# Fitting a helical minibinder to a Clostridium DUF1540 protein

The site on this DUF1540 domain-containing protein from Clostridium poses a mixed chemical problem. Across its short strands and loops, hydrophobic side chains lie beside acids, amides and exposed backbone. A binder has to cover the greasy parts while leaving the polar groups with partners.

Target sequence: MTTLRCGVTDCNHNKQNCCCNIEITVGGQEAEIPSDTRCKNFDYKYEALSSDIRDINPNLYINCCVDKCIYNKAQMCTAKEIEVGNNLKSYESDTQCNTFVER

Starting binder, 87 residues: DAKALLKFLDEMQEKVLQKLQQRYQKQQAQLQQAAQNSGYYAKNPKAYERAKQRQKRNYYRRVRRIQRRFRQKKRRVRRQARRKRHQ

Co-folded model of the target and the binder:
Amino acid sequence: MTTLRCGVTDCNHNKQNCCCNIEITVGGQEAEIPSDTRCKNFDYKYEALSSDIRDINPNLYINCCVDKCIYNKAQMCTAKEIEVGNNLKSYESDTQCNTFVER
Amino acid sequence: DAKALLKFLDEMQEKVLQKLQQRYQKQQAQLQQAAQNSGYYAKNPKAYERAKQRQKRNYYRRVRRIQRRFRQKKRRVRRQARRKRHQ
Repeated sequence: MTTLRCGVTDCNHNKQNCCCNIEITVGGQEAEIPSDTRCKNFDYKYEALSSDIRDINPNLYINCCVDKCIYNKAQMCTAKEIEVGNNLKSYESDTQCNTFVER
Repeated sequence: DAKALLKFLDEMQEKVLQKLQQRYQKQQAQLQQAAQNSGYYAKNPKAYERAKQRQKRNYYRRVRRIQRRFRQKKRRVRRQARRKRHQ
């Protein structure tokens, strides 16, 4: 299990800089820098009025497709803590894993 | 080695599924409590039944998705092990 801090406040799953999901997937299989990565579970908060019972999950399971990351073990993240933030450099994604470290 | 990675994946799958089940049980209890405390569900018993069925469908859909994802991870581990053995 990995502690997640998520600064992507316009994501429907974001609550108090945490994620309400029990798991997420980090994409960007050929990523060589953090801005090449993304959260595949990003869901833009259009008109989401939360009426369901969604607990904050500061610790969750991270599936990871990023083969070059030192924390990737069999497509699971083994880092103790990760940070997901806004991606200001990609035309294709609003998110990135800021904890990515190429081996 | 491949055996160690496959064991790791089996253990992780079990833990993920257990966490999902615990969330589902909590959601069921919270819905039941809301039904006891809210006049809305007392006035709309079919709405309560629909909400229960939605939670159930969502839970089993997530279980199947997790199982499928871990099968794919294990296939990749096995494929890579075969390549190393022939290289």

The binder starts with helix 1 running past the target's K73, A74, M76, Y61 and I22. Helix 3 adds contact with target M76 and salt bridges to target E23 and D67. All structures and outcomes here come from computation, and none has been measured. Each round makes substitutions in the baseline, the best design so far.

## Round 1: F8->Y and L9->F

Think of F8->Y with L9->F as a large downgrade to predicted binding. In the baseline, these helix 1 residues cover a target loop, with F8 against K73 and M76, and L9 against A74. The variant has no reliable modelled pose. An added hydroxyl and a bulkier neighbour may fit poorly here, but their effects cannot be separated.

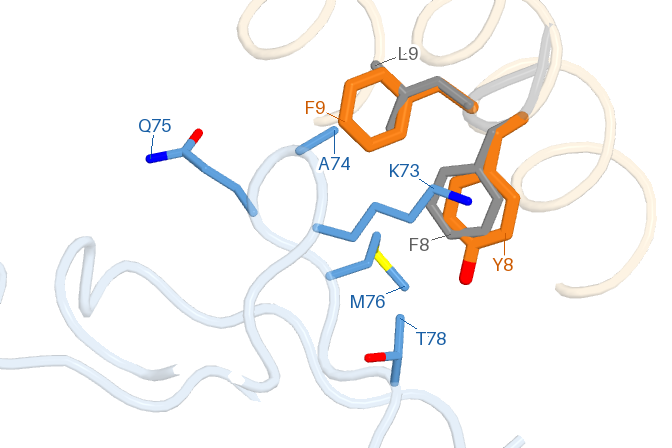
F8->Y and L9->F laid onto the earlier pose near target K73, A74 and M76, with old side chains gray, new ones orange and target residues blue. Dashes in these pictures mark polar contacts in a single prediction; only those that persist from model to model count as bonds in the text.

## Round 2: K15->R and K19->H

Carrying K15->R and K19->H, the binder is predicted to bind less well than the baseline. R15 keeps lysine's contact with target Y61 and adds a backbone hydrogen bond with it. One turn along helix 1, H19 still meets target I22 and Y61 and picks up M1, but loses lysine's hydrogen bond to the target's N59 backbone. Binder I66 also slips off target E23. The new contacts apparently do not repay the losses.

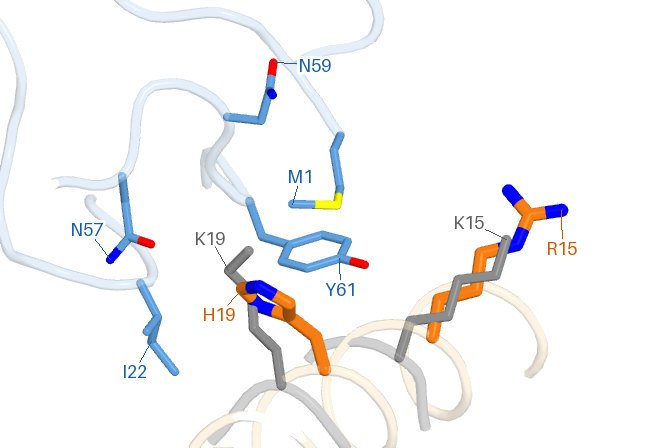
K15->R and K19->H beside target M1, I22, N59 and Y61.

## Round 3: F8->L and K15->M

The pair F8->L and K15->M is a predicted loss for binding. L8 still reaches target M76 but no longer K73, while M15 trades target Y61 for M1. Nearby contacts reshuffle, with binder L9 moving from target A74 to M76 and binder F70 taking up Y61 as K19 leaves it. Leucine may cover the loop less fully than a flat ring, though M15 could share the blame.

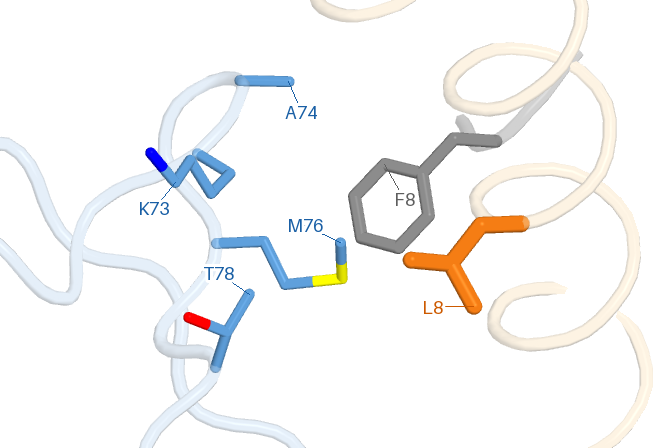
F8->L beside target K73, A74, M76 and T78.

## Round 4: F8->H and K73->R

Think of F8->H with K73->R as a severe downgrade to expected binding. The binder's own K73, on helix 3, normally hydrogen-bonds to target N63 and the Q75 backbone while lying against M76. No dependable pose emerges for the variant. Arginine keeps the charge but changes the bonding geometry, and histidine puts a polar ring where F8 meets target M76. Either could be disruptive.

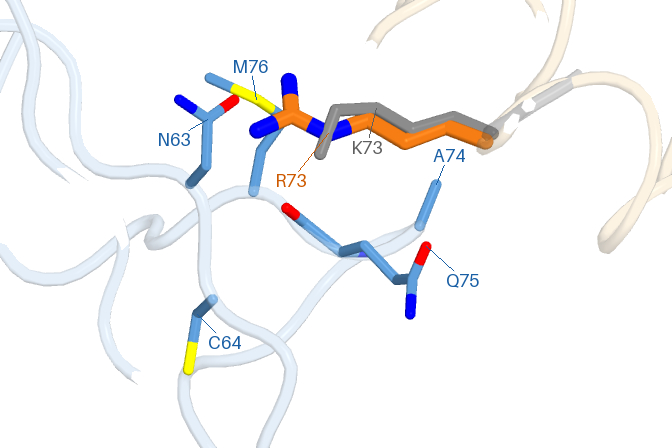
Binder K73->R laid onto the earlier pose near target N63, Q75 and M76.

## Round 5: L5->V and R62->L

With L5->V and R62->L, the binder is predicted to be badly impaired relative to the baseline. L5, early in helix 1, rests on target K73, whereas R62 on helix 3 has no consistent partner on the target. The variant cannot be placed with confidence. Valine is shorter and less suited to helices than leucine, but the contacts alone do not explain so large a drop.

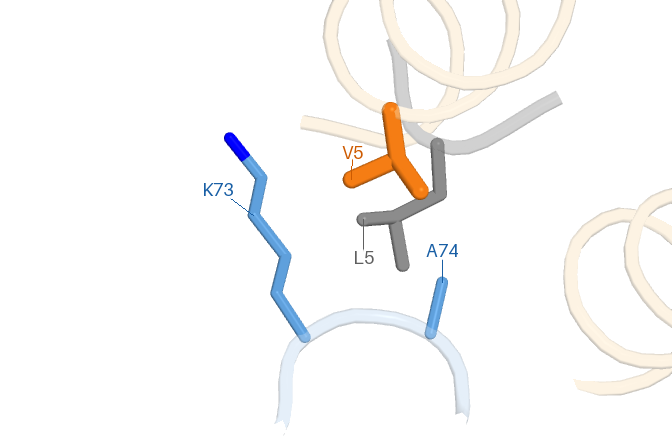
L5->V beside target K73 and A74.

## Round 6: Q30->F and R69->Y

Together, Q30->F and R69->Y are a major loss for predicted binding. In the baseline, Q30 on helix 1 touches target I53, and R69 on helix 3 forms a salt bridge with target E23 while leaning on N63. The variant's position on the target is unresolved. Tyrosine cannot supply arginine's charge, which is a plausible cause, although the new ring at position 30 may also matter.

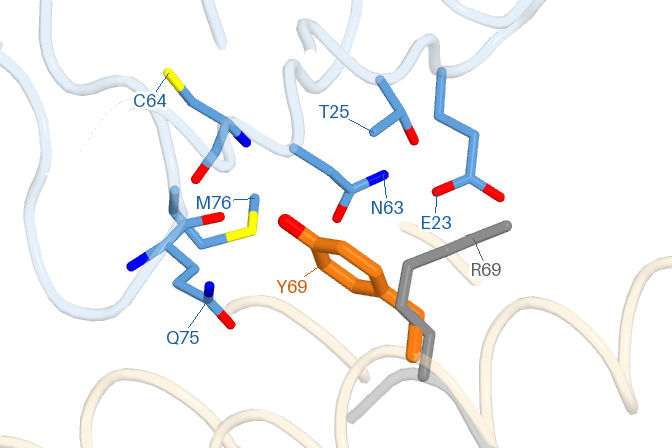
R69->Y laid onto the earlier pose near target E23 and N63.

## Round 7: K19->G and Q30->E

Think of K19->G with Q30->E as a steep downgrade to modelled binding. Glycine removes the side chain that spans target I22 and Y61 and reaches the N59 backbone. Glutamate puts a charge where Q30 meets the hydrophobic target I53. With no trustworthy pose for the variant, both remain possible causes.

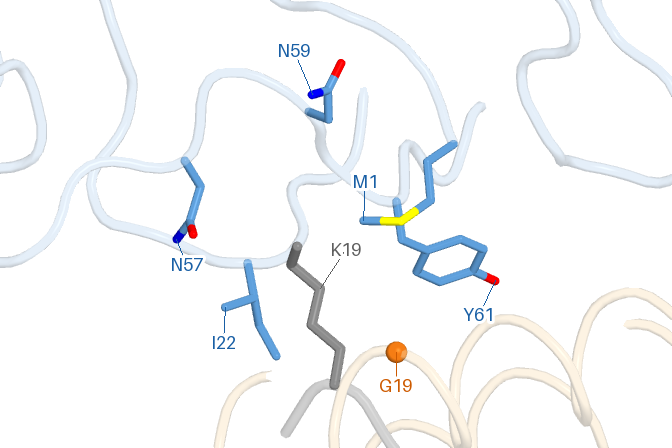
K19->G beside target I22, N59 and Y61.

## Round 8: K15->G and Q27->E

Carrying K15->G and Q27->E, the binder is greatly improved over the baseline in predicted binding. Both sit on helix 1. G15 only grazes target Y61, where lysine lay against it, and E27 gives up glutamine's faint contact with target I53. Elsewhere, binder M12 gains target M76 and K19 gains target M1, while binder I66 and R69 ease away from target E23 and N63, respectively.

Removing a long side chain may let the helix settle differently, which would fit the poorer results with arginine and methionine at position 15. E27 also lowers the binder's high positive charge, so neither substitution earns sole credit. Both enter the new baseline.

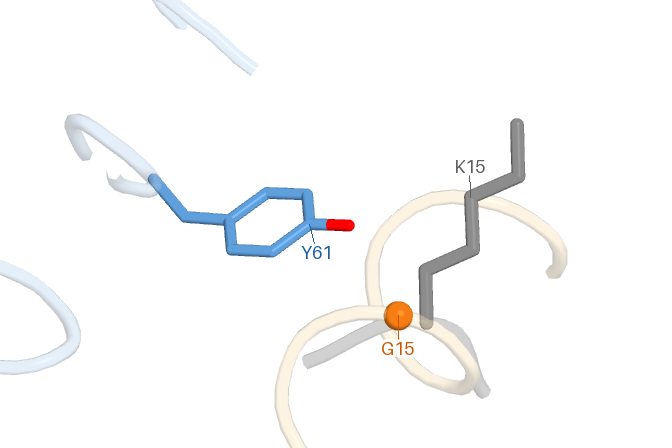
K15->G beside target Y61.

## Round 9: R76->H and V77->W

R76->H with V77->W is a computed loss for binding. Late in helix 3, H76 keeps arginine's contact with target Q75 but drops its salt bridge to D67. W77 finds no lasting partner, where valine at least brushed target A74. Histidine, shorter and mostly uncharged, probably serves the acid poorly, and tryptophan's bulk offers no visible compensation.

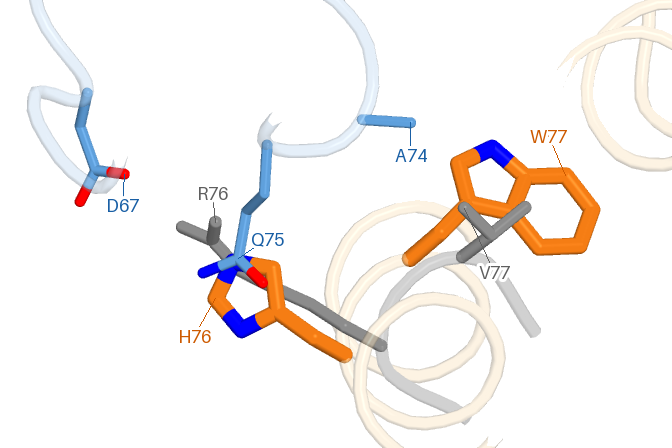
R76->H and V77->W beside target D67, A74 and Q75.

## Round 10: L9->V and V16->A

Think of L9->V with V16->A as a heavy downgrade to predicted binding. Both shorten hydrophobic side chains on helix 1, where L9 meets target A74 and V16 meets target Y61. The variant yields no convincing pose. Trimming both may leave too little nonpolar contact to seat the helix.

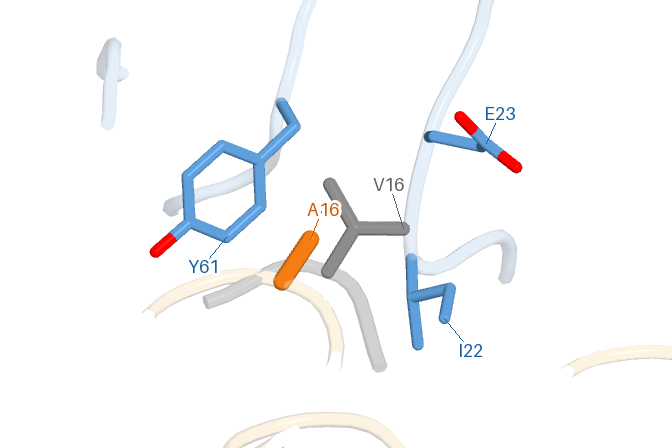
V16->A beside target I22, E23 and Y61.

## Round 11: L20->Y and I66->V

With L20->Y and I66->V, the binder is expected to bind better than the baseline. On helix 1, Y20 keeps leucine's contact with target I22 and extends to E23, adding a hydrogen bond. On helix 3, V66 remains at the fringe of target E23, as isoleucine was. Binder K19 loses its contacts with target N59 and Y61.

Tyrosine suits a spot where a hydrophobic residue adjoins an acid, offering a ring to one and a hydroxyl to the other. That is a likely explanation, though Y20 is never tested apart from V66. Both join the baseline.

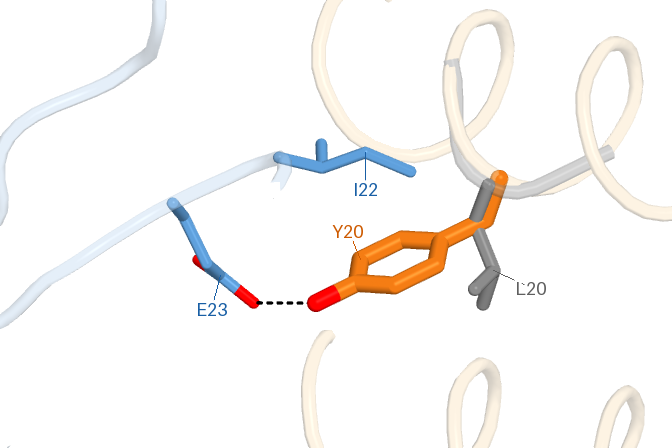
L20->Y beside target I22 and E23.

## Round 12: A4->D and M12->Q

The pair A4->D and M12->Q is about neutral for predicted binding. Position 4, near the start of helix 1, stays clear of the target either way. Q12 lies against target Y61 and M76 just as methionine does, suggesting that reach matters more here than a strictly nonpolar tip. The baseline is retained.

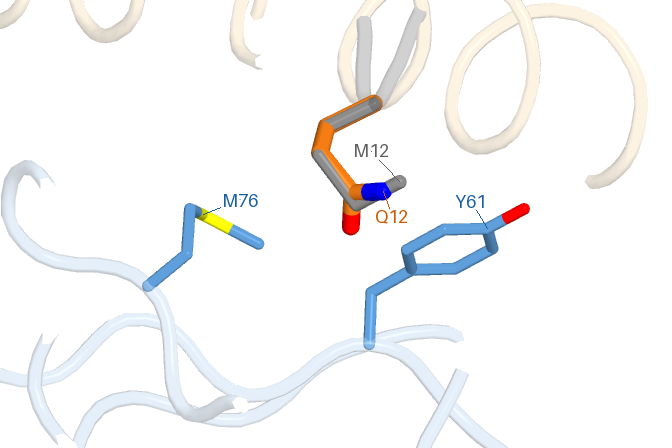
M12->Q beside target Y61 and M76.

## Round 13: L9->F and K73->S

Think of L9->F with K73->S as a sharp downgrade to computed binding. F9 spreads from target A74 onto K73 and M76, but binder F8 loses those latter residues and binder M12 loses M76. Binder S73 contacts target A74 and hydrogen-bonds to its backbone, abandoning lysine's links to N63, Q75 and M76. The larger ring seems to displace its neighbours, consistent with round 1, while serine appears too short to replace lysine.

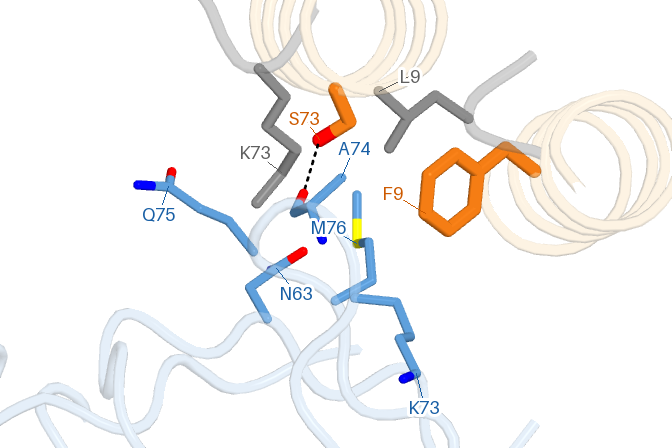
Binder L9->F and K73->S beside target N63, K73, A74, Q75 and M76.

## Round 14: M12->A and F70->E

Carrying M12->A and F70->E, the binder falls below the baseline in predicted binding. A12 keeps target Y61 but cannot reach M76. On helix 3, E70 gives up phenylalanine's contact with target M76 and only skims N63. Binder K73 leaves that methionine too, so uncovering it from both helices is the likely cost.

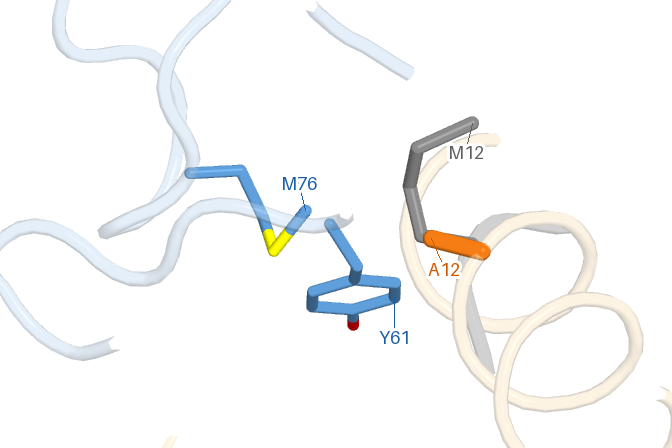
M12->A beside target Y61 and M76.

## Round 15: V16->R and R69->Q

V16->R with R69->Q is a large predicted loss for binding. R16 keeps valine's contact with target Y61, reaches M76, forms a salt bridge with E23 and hydrogen-bonds to N63. Meanwhile, Q69 loses its predecessor's salt bridge and hardly meets target E23 or N63, and binder F70 and K73 come off target M76. The new arginine may take over the polar partners at the price of pushing helix 3 aside.

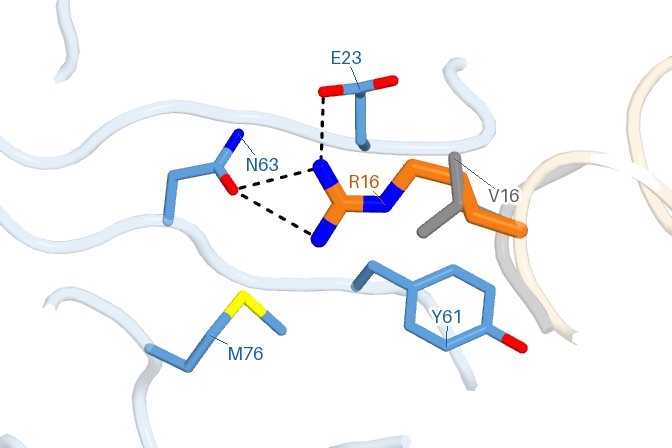
V16->R beside target E23, Y61, N63 and M76.

## Round 16: V16->I and K19->H

Think of V16->I with K19->H as a downgrade to expected binding. I16 meets target Y61 as valine does. H19 keeps target M1 but swaps I22 for Y61, and binder R23 loses its hydrogen bond to the target's C20 backbone. Histidine at 19 also accompanies the loss in round 2, which suggests that flexible lysine fits better, though I16 may contribute.

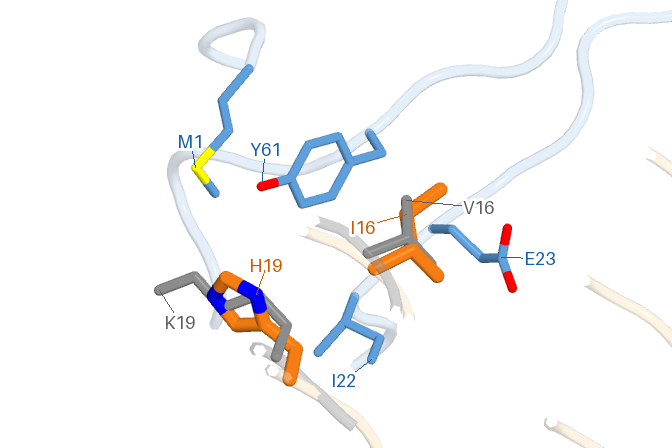
V16->I and K19->H beside target M1, I22, E23 and Y61.

## The final design

The best design comes from round 11 and carries K15->G, Q27->E, L20->Y and I66->V. Its interface is modelled with confidence, and its predicted binding is far better than that of the starting design.

Final sequence: DAKALLKFLDEMQEGVLQKYQQRYQKEQAQLQQAAQNSGYYAKNPKAYERAKQRQKRNYYRRVRRVQRRFRQKKRRVRRQARRKRHQ

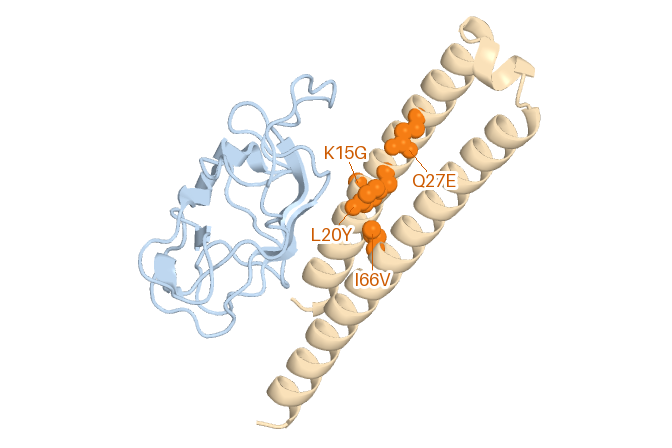
The final complex, with the target pale blue, the binder pale orange and side chains that differ from the start as orange spheres.

## What this target wants

The predictions favor close hydrophobic coverage of target M76, Y61 and the K73–A74 loop. The binder supplies it with leucines at 5 and 9, phenylalanines at 8 and 70, a compact valine at 16, and a side chain at 12 with the reach of methionine or glutamine. They also favor glycine at 15 paired with glutamate at 27, and tyrosine at 20, spanning target I22 and E23, paired with valine at 66.

Around that core, the favored designs keep long, basic side chains. Binder K19 lies on target M1 and I22, and binder R23 bonds to the target's C20 backbone. Binder K26, R69 and R76 pair with target D55, E23 and D67, respectively, while binder K73 links target N63 and Q75.

Because every substitution comes with a partner, the warnings are inferences. The predictions argue against uncovering target M76, replacing binder F8, resizing the side chains at binder 9 or 16, putting histidine at binder 19, and giving up helix 3's salt bridges. A new contact appears worthwhile only when it outweighs what the neighbouring residues lose.